The target is a RimI-like ribosomal protein S18 acetylase from Xenorhabdus: MGFSPLIRVLSANDVAEYQQLRFEALRSDPDAFGLTYEEEHTKSEQEFITILTDSLVLGAYLNNELVGMIRFQRGTEYKNLHKGTIWGFYVKPDCRGLKIGEKLIEKLVVLLEGNVKQVSLAVIEENVSAINLYKKFGFEIYGTEPMPLKNDSTYVNMVLMYLIM

The starting design was a 67-residue minibinder: SQEIFTLNILLENVRRELSEEALKILEDQLEEMAKRLKESDVSKEEFRIYQEIKRERRRLKEIIRRQ

Predicted structure:
């Protein structure tokens, strides 16, 4: 049984599946995201449609099921329109090891080439596999943000990375 | 605007792939922009660029149909 993932941009018509995958990601990897499931699930469908229309969101599909996602949001001010930030990189645990994350990043880089100059991101320090995957595409570490997030009584650090295109 | 930035990327993707899938995603995004135009003001420049993207989309759709 061989499965080839489809990588494509998500539109407003994908909002229901996008919401469900967002909710799963927040429950599965709560330390990796700045919002909790409790905060996110109260948002309206229109708020998620706005995310899909005002940023670039890619999805990965296996057998017509959305199993991975990555989001790019461009800078909103005159002096930073040349750059943007990756948010919300997630692949379902049972689909890891199939290079879905790699294919999501690859497609995103192809789409951004010629359209932005700098891409940045933050990833939790312990996520060595994601850090190494980003390095494979030329991302470099430029720092660590200490304690950007608090999870109950603990703090997590984030590694800061960038790509010049 | 962020919507125009996204539309331009999607248009470039249609040019690169020349596929029905890429075209469908661009059309979905154009539909959402059309709803926004009915509900709020946009600049003359944004409206002009939107119209240019719609025109180019029509041209690319014909090219894709001939494949």

Two binder helices lay across the site. The first ran from the target's D54 and F72 to G75, past L56, to K107, V110, L111 and N115. The second covered the target's R8 to N13 and reached T53. All structures and outcomes here are computational predictions, judged at the interface, and none was measured. Each variant was built on the best design so far, called the template.

The first variant changed Q to I at position 2, E to I at position 12 and Q to W at position 29. The old side chains had made hydrogen bonds to the target: Q2 to Q73 and the backbone of R74 and G75, E12 to N115, and Q29 to the backbone of T53. The predicted outcome was a large loss, and the binder could not be placed reliably. Stripping out those polar groups may explain it, though no single mutation can be blamed.

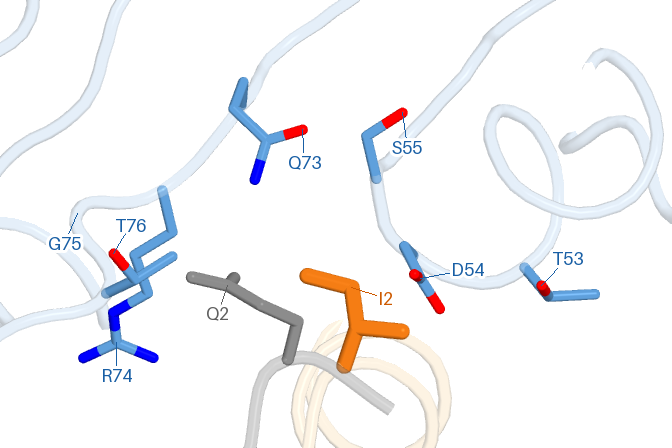
Q to I at position 2 near the target's D54 and Q73 to T76, with the old side chain gray, the new one orange and target residues blue. Here and below, any dashes link polar atoms that lie close in one sampled model; the description keeps to bonds found in a majority of the models.

Next came I to H at position 9, L to F at position 10 and E to L at position 17. I9 had nestled against the target's L56, L111 and N115, L10 had touched its V9, and E17 had formed a salt bridge with its K107. Predicted affinity was severely compromised, with no convincing bound arrangement. A polar ring in a greasy patch, added bulk and a lost charge pair were all plausible causes.

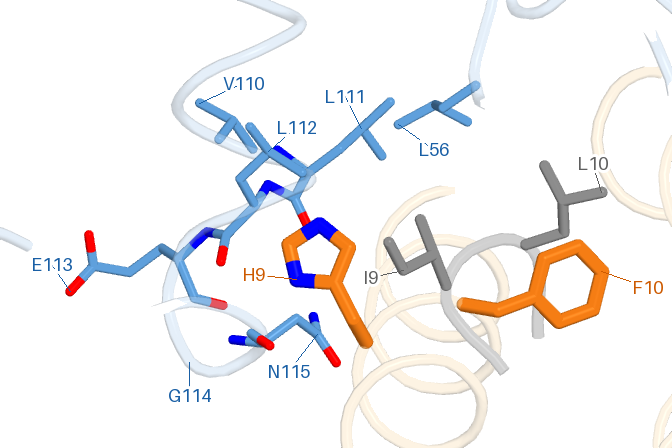
I to H at position 9 and L to F at position 10, overlaid on the template's pose near the target's L56 and V110 to N115.

Q to N at position 2 shortened the side chain that had rested on the target's D54 and bonded to Q73, R74 and G75. This raised predicted affinity, and the variant became the template. N2 hydrogen-bonded to both the side chain and backbone of the target's R74, while the binder's E21 picked up contact with the target's L6. The shorter amide may have suited R74, but the contacts gave no clear reason for the gain.

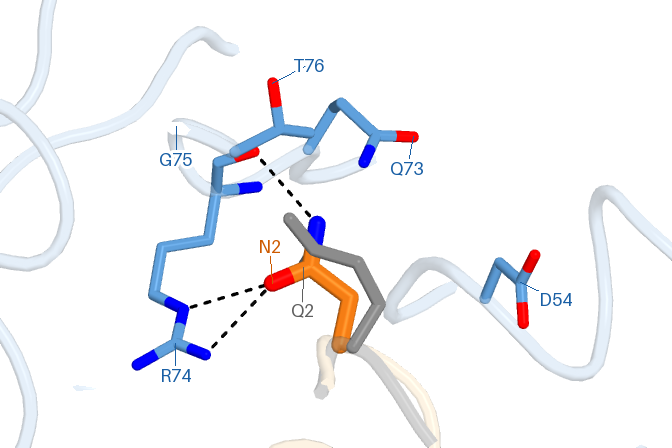
Q to N at position 2, with the target's D54 and Q73 to T76.

I to F at position 9 put an aromatic ring where isoleucine had met the target's L56, L111 and N115. With it introduced, computed affinity fell sharply, and no dependable pose emerged. Both residues are hydrophobic, so shape was the likely problem: a broad, rigid ring may not fit there.

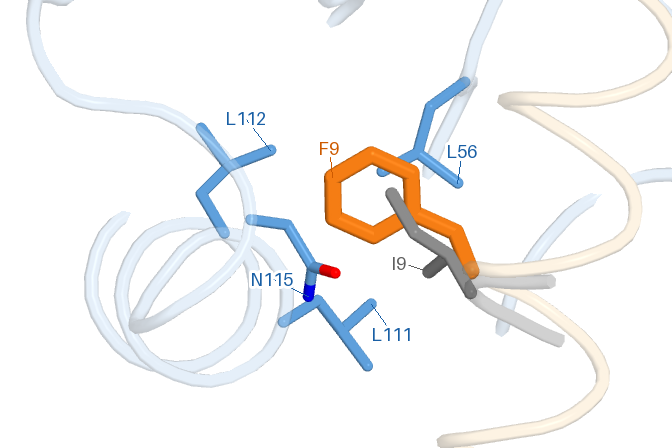
I to F at position 9, with the target's L56, L111, L112 and N115.

The next variant combined N to Q at position 2, E to L at position 3 and T to V at position 6. N2 had bonded to the target's R74, E3 had sat near the like-charged D54, and T6 had only grazed T53 to L56. Binding was predicted to be stronger, and this became the template.

Q2 recovered its original contacts, L3 merely brushed the target's T53 and D54, and V6 settled against its S55. The binder's R36 gained a salt bridge to the target's D54, while F5 lost touch with the target's N115. Removing a repulsive charge and swapping threonine's hydroxyl for a methyl could each have helped.

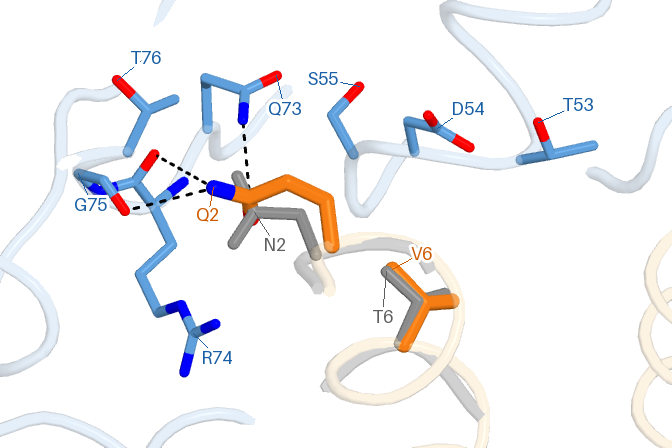
N to Q at position 2 and T to V at position 6, with the target's T53 to S55 and Q73 to T76.

E to K at position 12 reversed the charge of a residue hydrogen-bonded to the target's N115. The modelled association was on par with the template's, so E12 stayed. K12 also bonded to N115 and lay against it. An asparagine amide can donate or accept hydrogen bonds, which probably let it take either partner.

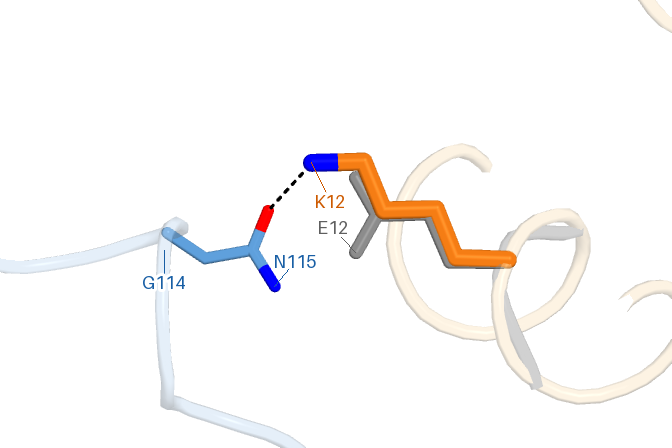
E to K at position 12, with the target's G114 and N115.

F to E at position 5 replaced a ring lodged against the target's F72, R74 and V116. The predicted result was a major loss of engagement, with no trustworthy pose. Although the target's R74 offered a positive charge, this patch seemed to need a large nonpolar surface, and burying a carboxylate is costly.

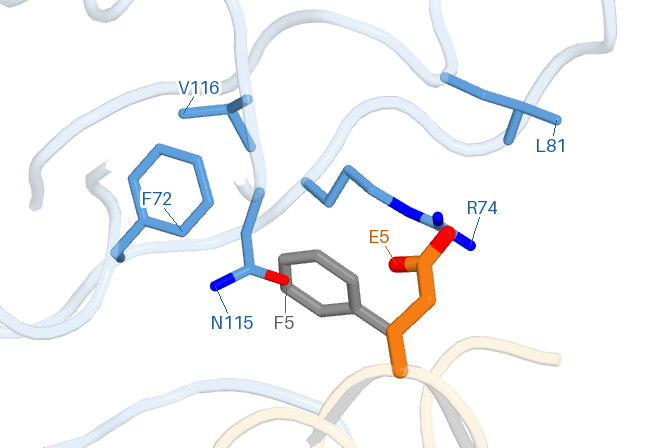
F to E at position 5, overlaid on the template's pose near the target's F72, R74 and V116.

R to H at position 36 altered the residue that hydrogen-bonded to the target's T53 and paired with its D54. Predicted affinity was essentially unaltered, and the template was kept. H36 made no lasting contact, while the binder's L3 now leaned on the target's T53. The salt bridge was apparently dispensable, perhaps because water competes well for charges at an interface's edge.

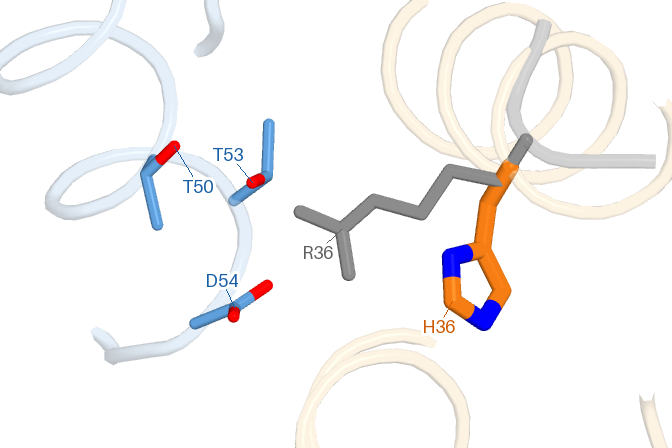
R to H at position 36, with the target's T50, T53 and D54.

I to A at position 9 came with I to V at position 25 and D to L at position 28. I9 had spanned the target's L56, L111 and N115, I25 had touched its V9 and S11, and D28 had hydrogen-bonded to its S11 and N13. Together the mutations greatly lowered predicted affinity.

Of the old target partners, A9 reached only L56 and V25 only V9, while L28 touched S11 and N13 without hydrogen bonds. The binder's E12 also lost its bond to the target's N115. Thinner packing and lost polar contacts probably outweighed the new contacts made by the binder's F5 and V6.

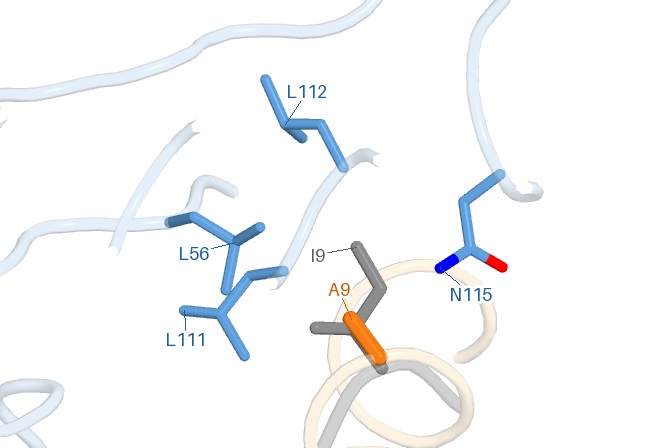
I to A at position 9, with the target's L56, L111, L112 and N115.

Q to N at position 2 was then tried alongside L3 and V6, again replacing the glutamine that reached the target's D54 and Q73 to G75. Computed affinity held about steady, so Q2 remained. N2 touched the target's D54 and bonded to its R74, and the binder's F5 regained contact with the target's N115. Asparagine's earlier advantage evidently depended on its surroundings. With either amide serving here, the template's gain most likely came from position 3, position 6 or both.

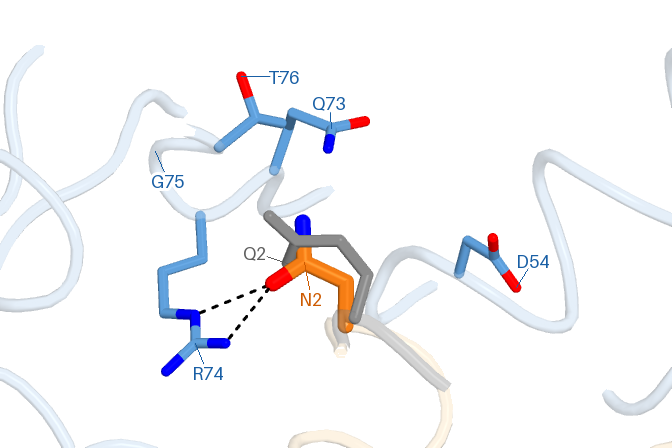
Q to N at position 2, with the target's D54 and Q73 to T76.

E to K at position 32 flipped the charge of a side chain lying against the target's A12 and T53. Binding was expected to be weaker than the template's. K32 touched the same residues, so the contacts did not explain the drop.

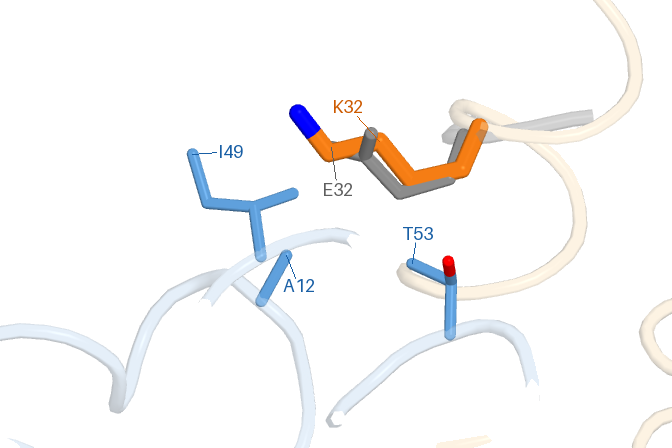
E to K at position 32, with the target's A12, I49 and T53.

Another variant carried Q to E at position 2, K to S at position 24 and D to R at position 28. Q2 had bonded to the target's Q73 to G75, K24 had skimmed its N13, and D28 had bonded to its S11 and N13. In the model, association was disfavored relative to the template. E2 formed a salt bridge with the target's R74 but gave up the glutamine's hydrogen bonds and lay against the acidic D54. S24 made no stable contact, and R28 touched its neighbours without bonding. The new charge pair may not have repaid these losses.

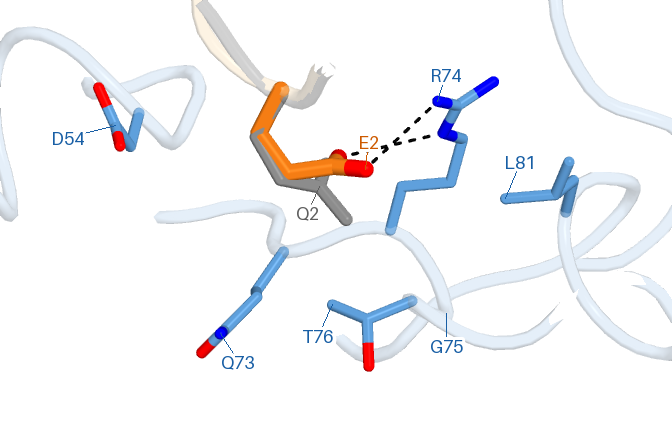
Q to E at position 2, with the target's D54, Q73 to T76 and L81.

F to W at position 5 was joined by E to Y at position 32 and R to V at position 36. F5 had sat against the target's F72, R74 and V116, E32 against its A12 and T53, and R36 had bonded to its T53 and D54. The predicted outcome was no real change, and the template stood.

W5 kept the old contacts and added the target's L112, while Y32 bonded to the target's Q46 and touched I49 and T53. V36 had no persistent partner, and Q2 lost its bond to the target's R74 backbone. There seemed to be room for a larger ring at position 5, though gains and losses may have cancelled.

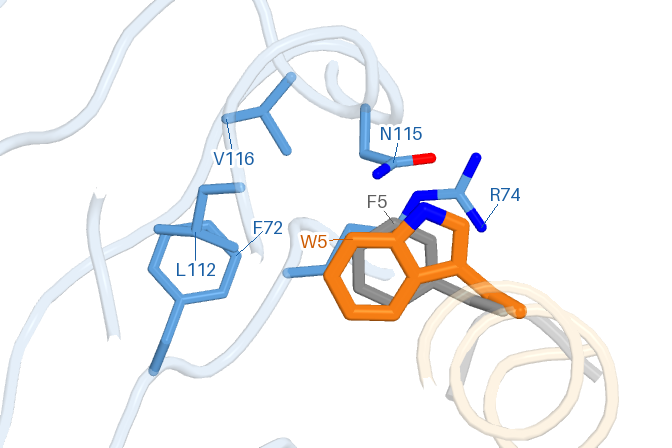
F to W at position 5, with the target's F72, R74, L112, N115 and V116.

Q to E at position 2 was also combined with E to D at position 21 and E to I at position 32. Q2 had bonded to the target's Q73 to G75, E21 had lain on its L6 and R8, and E32 on its A12 and T53. Predicted affinity was compromised. E2 again traded hydrogen bonds for a salt bridge to the target's R74, D21 drew away from the target, and I32 kept the old contacts. Both variants with E2 fared worse, which made it a suspect, but it was never tested alone.

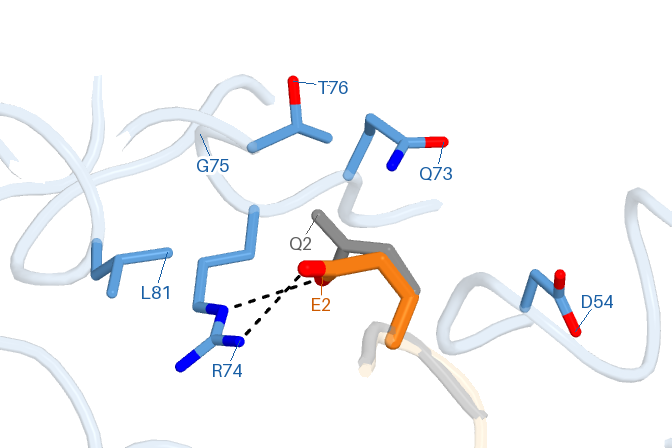
Q to E at position 2, shown with the target's D54, Q73 to T76 and L81.

E to D at position 21, on its own, shortened the side chain that reached the target's L6 and R8. This kept predicted affinity near baseline, and E21 was retained. D21 had no regular target partner, so those contacts seemed to matter little. The previous loss thus pointed toward position 2 or 32.

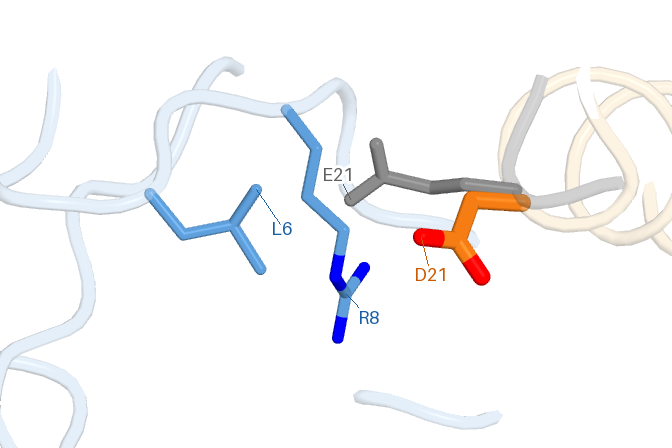
E to D at position 21, with the target's L6 and R8.

F to E at position 5 appeared again, with R to Y at position 16 and D to H at position 28. F5 had engaged the target's F72, R74 and V116, R16 its V110, and D28 its S11 and N13. Modelled affinity fell steeply, and the binder's placement was uncertain. E5 alone had done as much, so little could be learned about the other mutations.

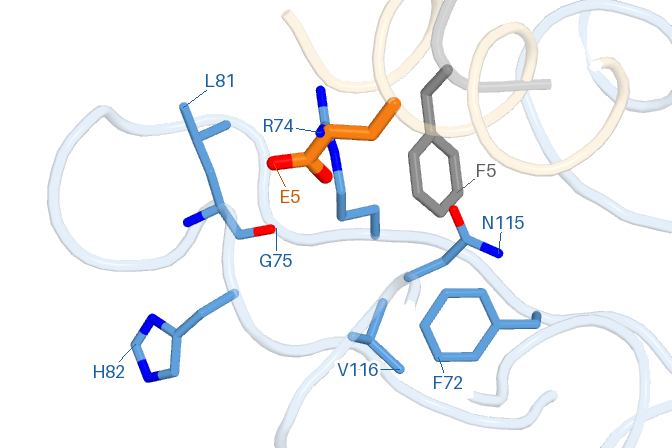
F to E at position 5, overlaid on the template's pose near the target's F72, R74, L81 and V116.

Q to N at position 29 shortened an amide that touched the target's T53 and bonded to its backbone. Binding was expected to be on par with the template's, and Q29 stayed. N29 made only glancing contact with the target's S11, L52 and T53, while the binder's V6 gained contact with the target's D54. The lost hydrogen bond was probably minor or compensated.

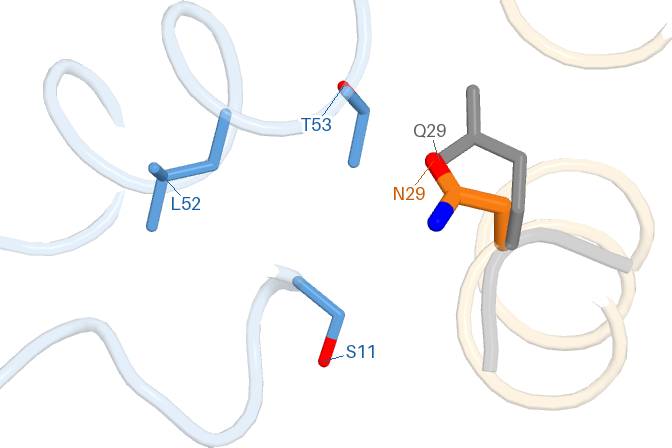
Q to N at position 29, with the target's S11, L52 and T53.

The best design overall differed from the start only by E to L at position 3 and T to V at position 6. It had a confidently modelled interface and was predicted to bind far better than the starting design: SQLIFVLNILLENVRRELSEEALKILEDQLEEMAKRLKESDVSKEEFRIYQEIKRERRRLKEIIRRQ

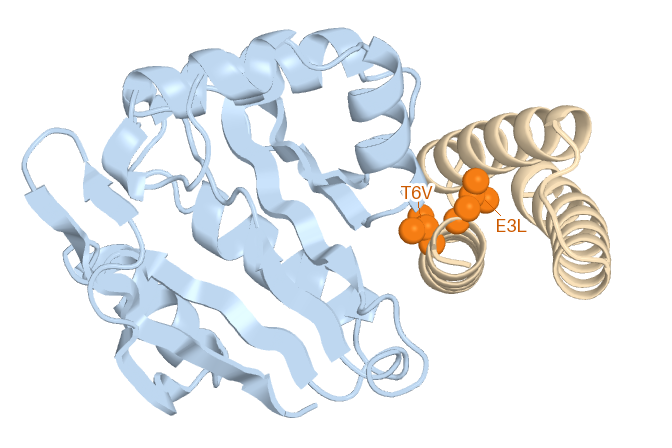
The final complex, with the target pale blue, the binder pale orange and the side chains that differ from the start as orange spheres.

For this target, the predictions favor a binder anchored by hydrophobic residues on its first helix. Position 5 wants an aromatic ring against the target's F72, R74 and V116, and glutamate should be avoided there. Position 9 favors isoleucine against the target's L56 and L111: phenylalanine was highly unfavorable alone, and histidine and alanine appeared only in much poorer combinations.

Near the target's D54 and S55, the models prefer leucine at position 3 and valine at position 6, supported as a pair, with a neutral amide at position 2. Aspartate at position 28 is worth keeping for its hydrogen bonds to the target's S11 and N13, although its replacements were never isolated. Lysine is disfavored at position 32. Positions 12, 21, 29 and 36 each tolerated a substitution, so their contacts appear to be more negotiable.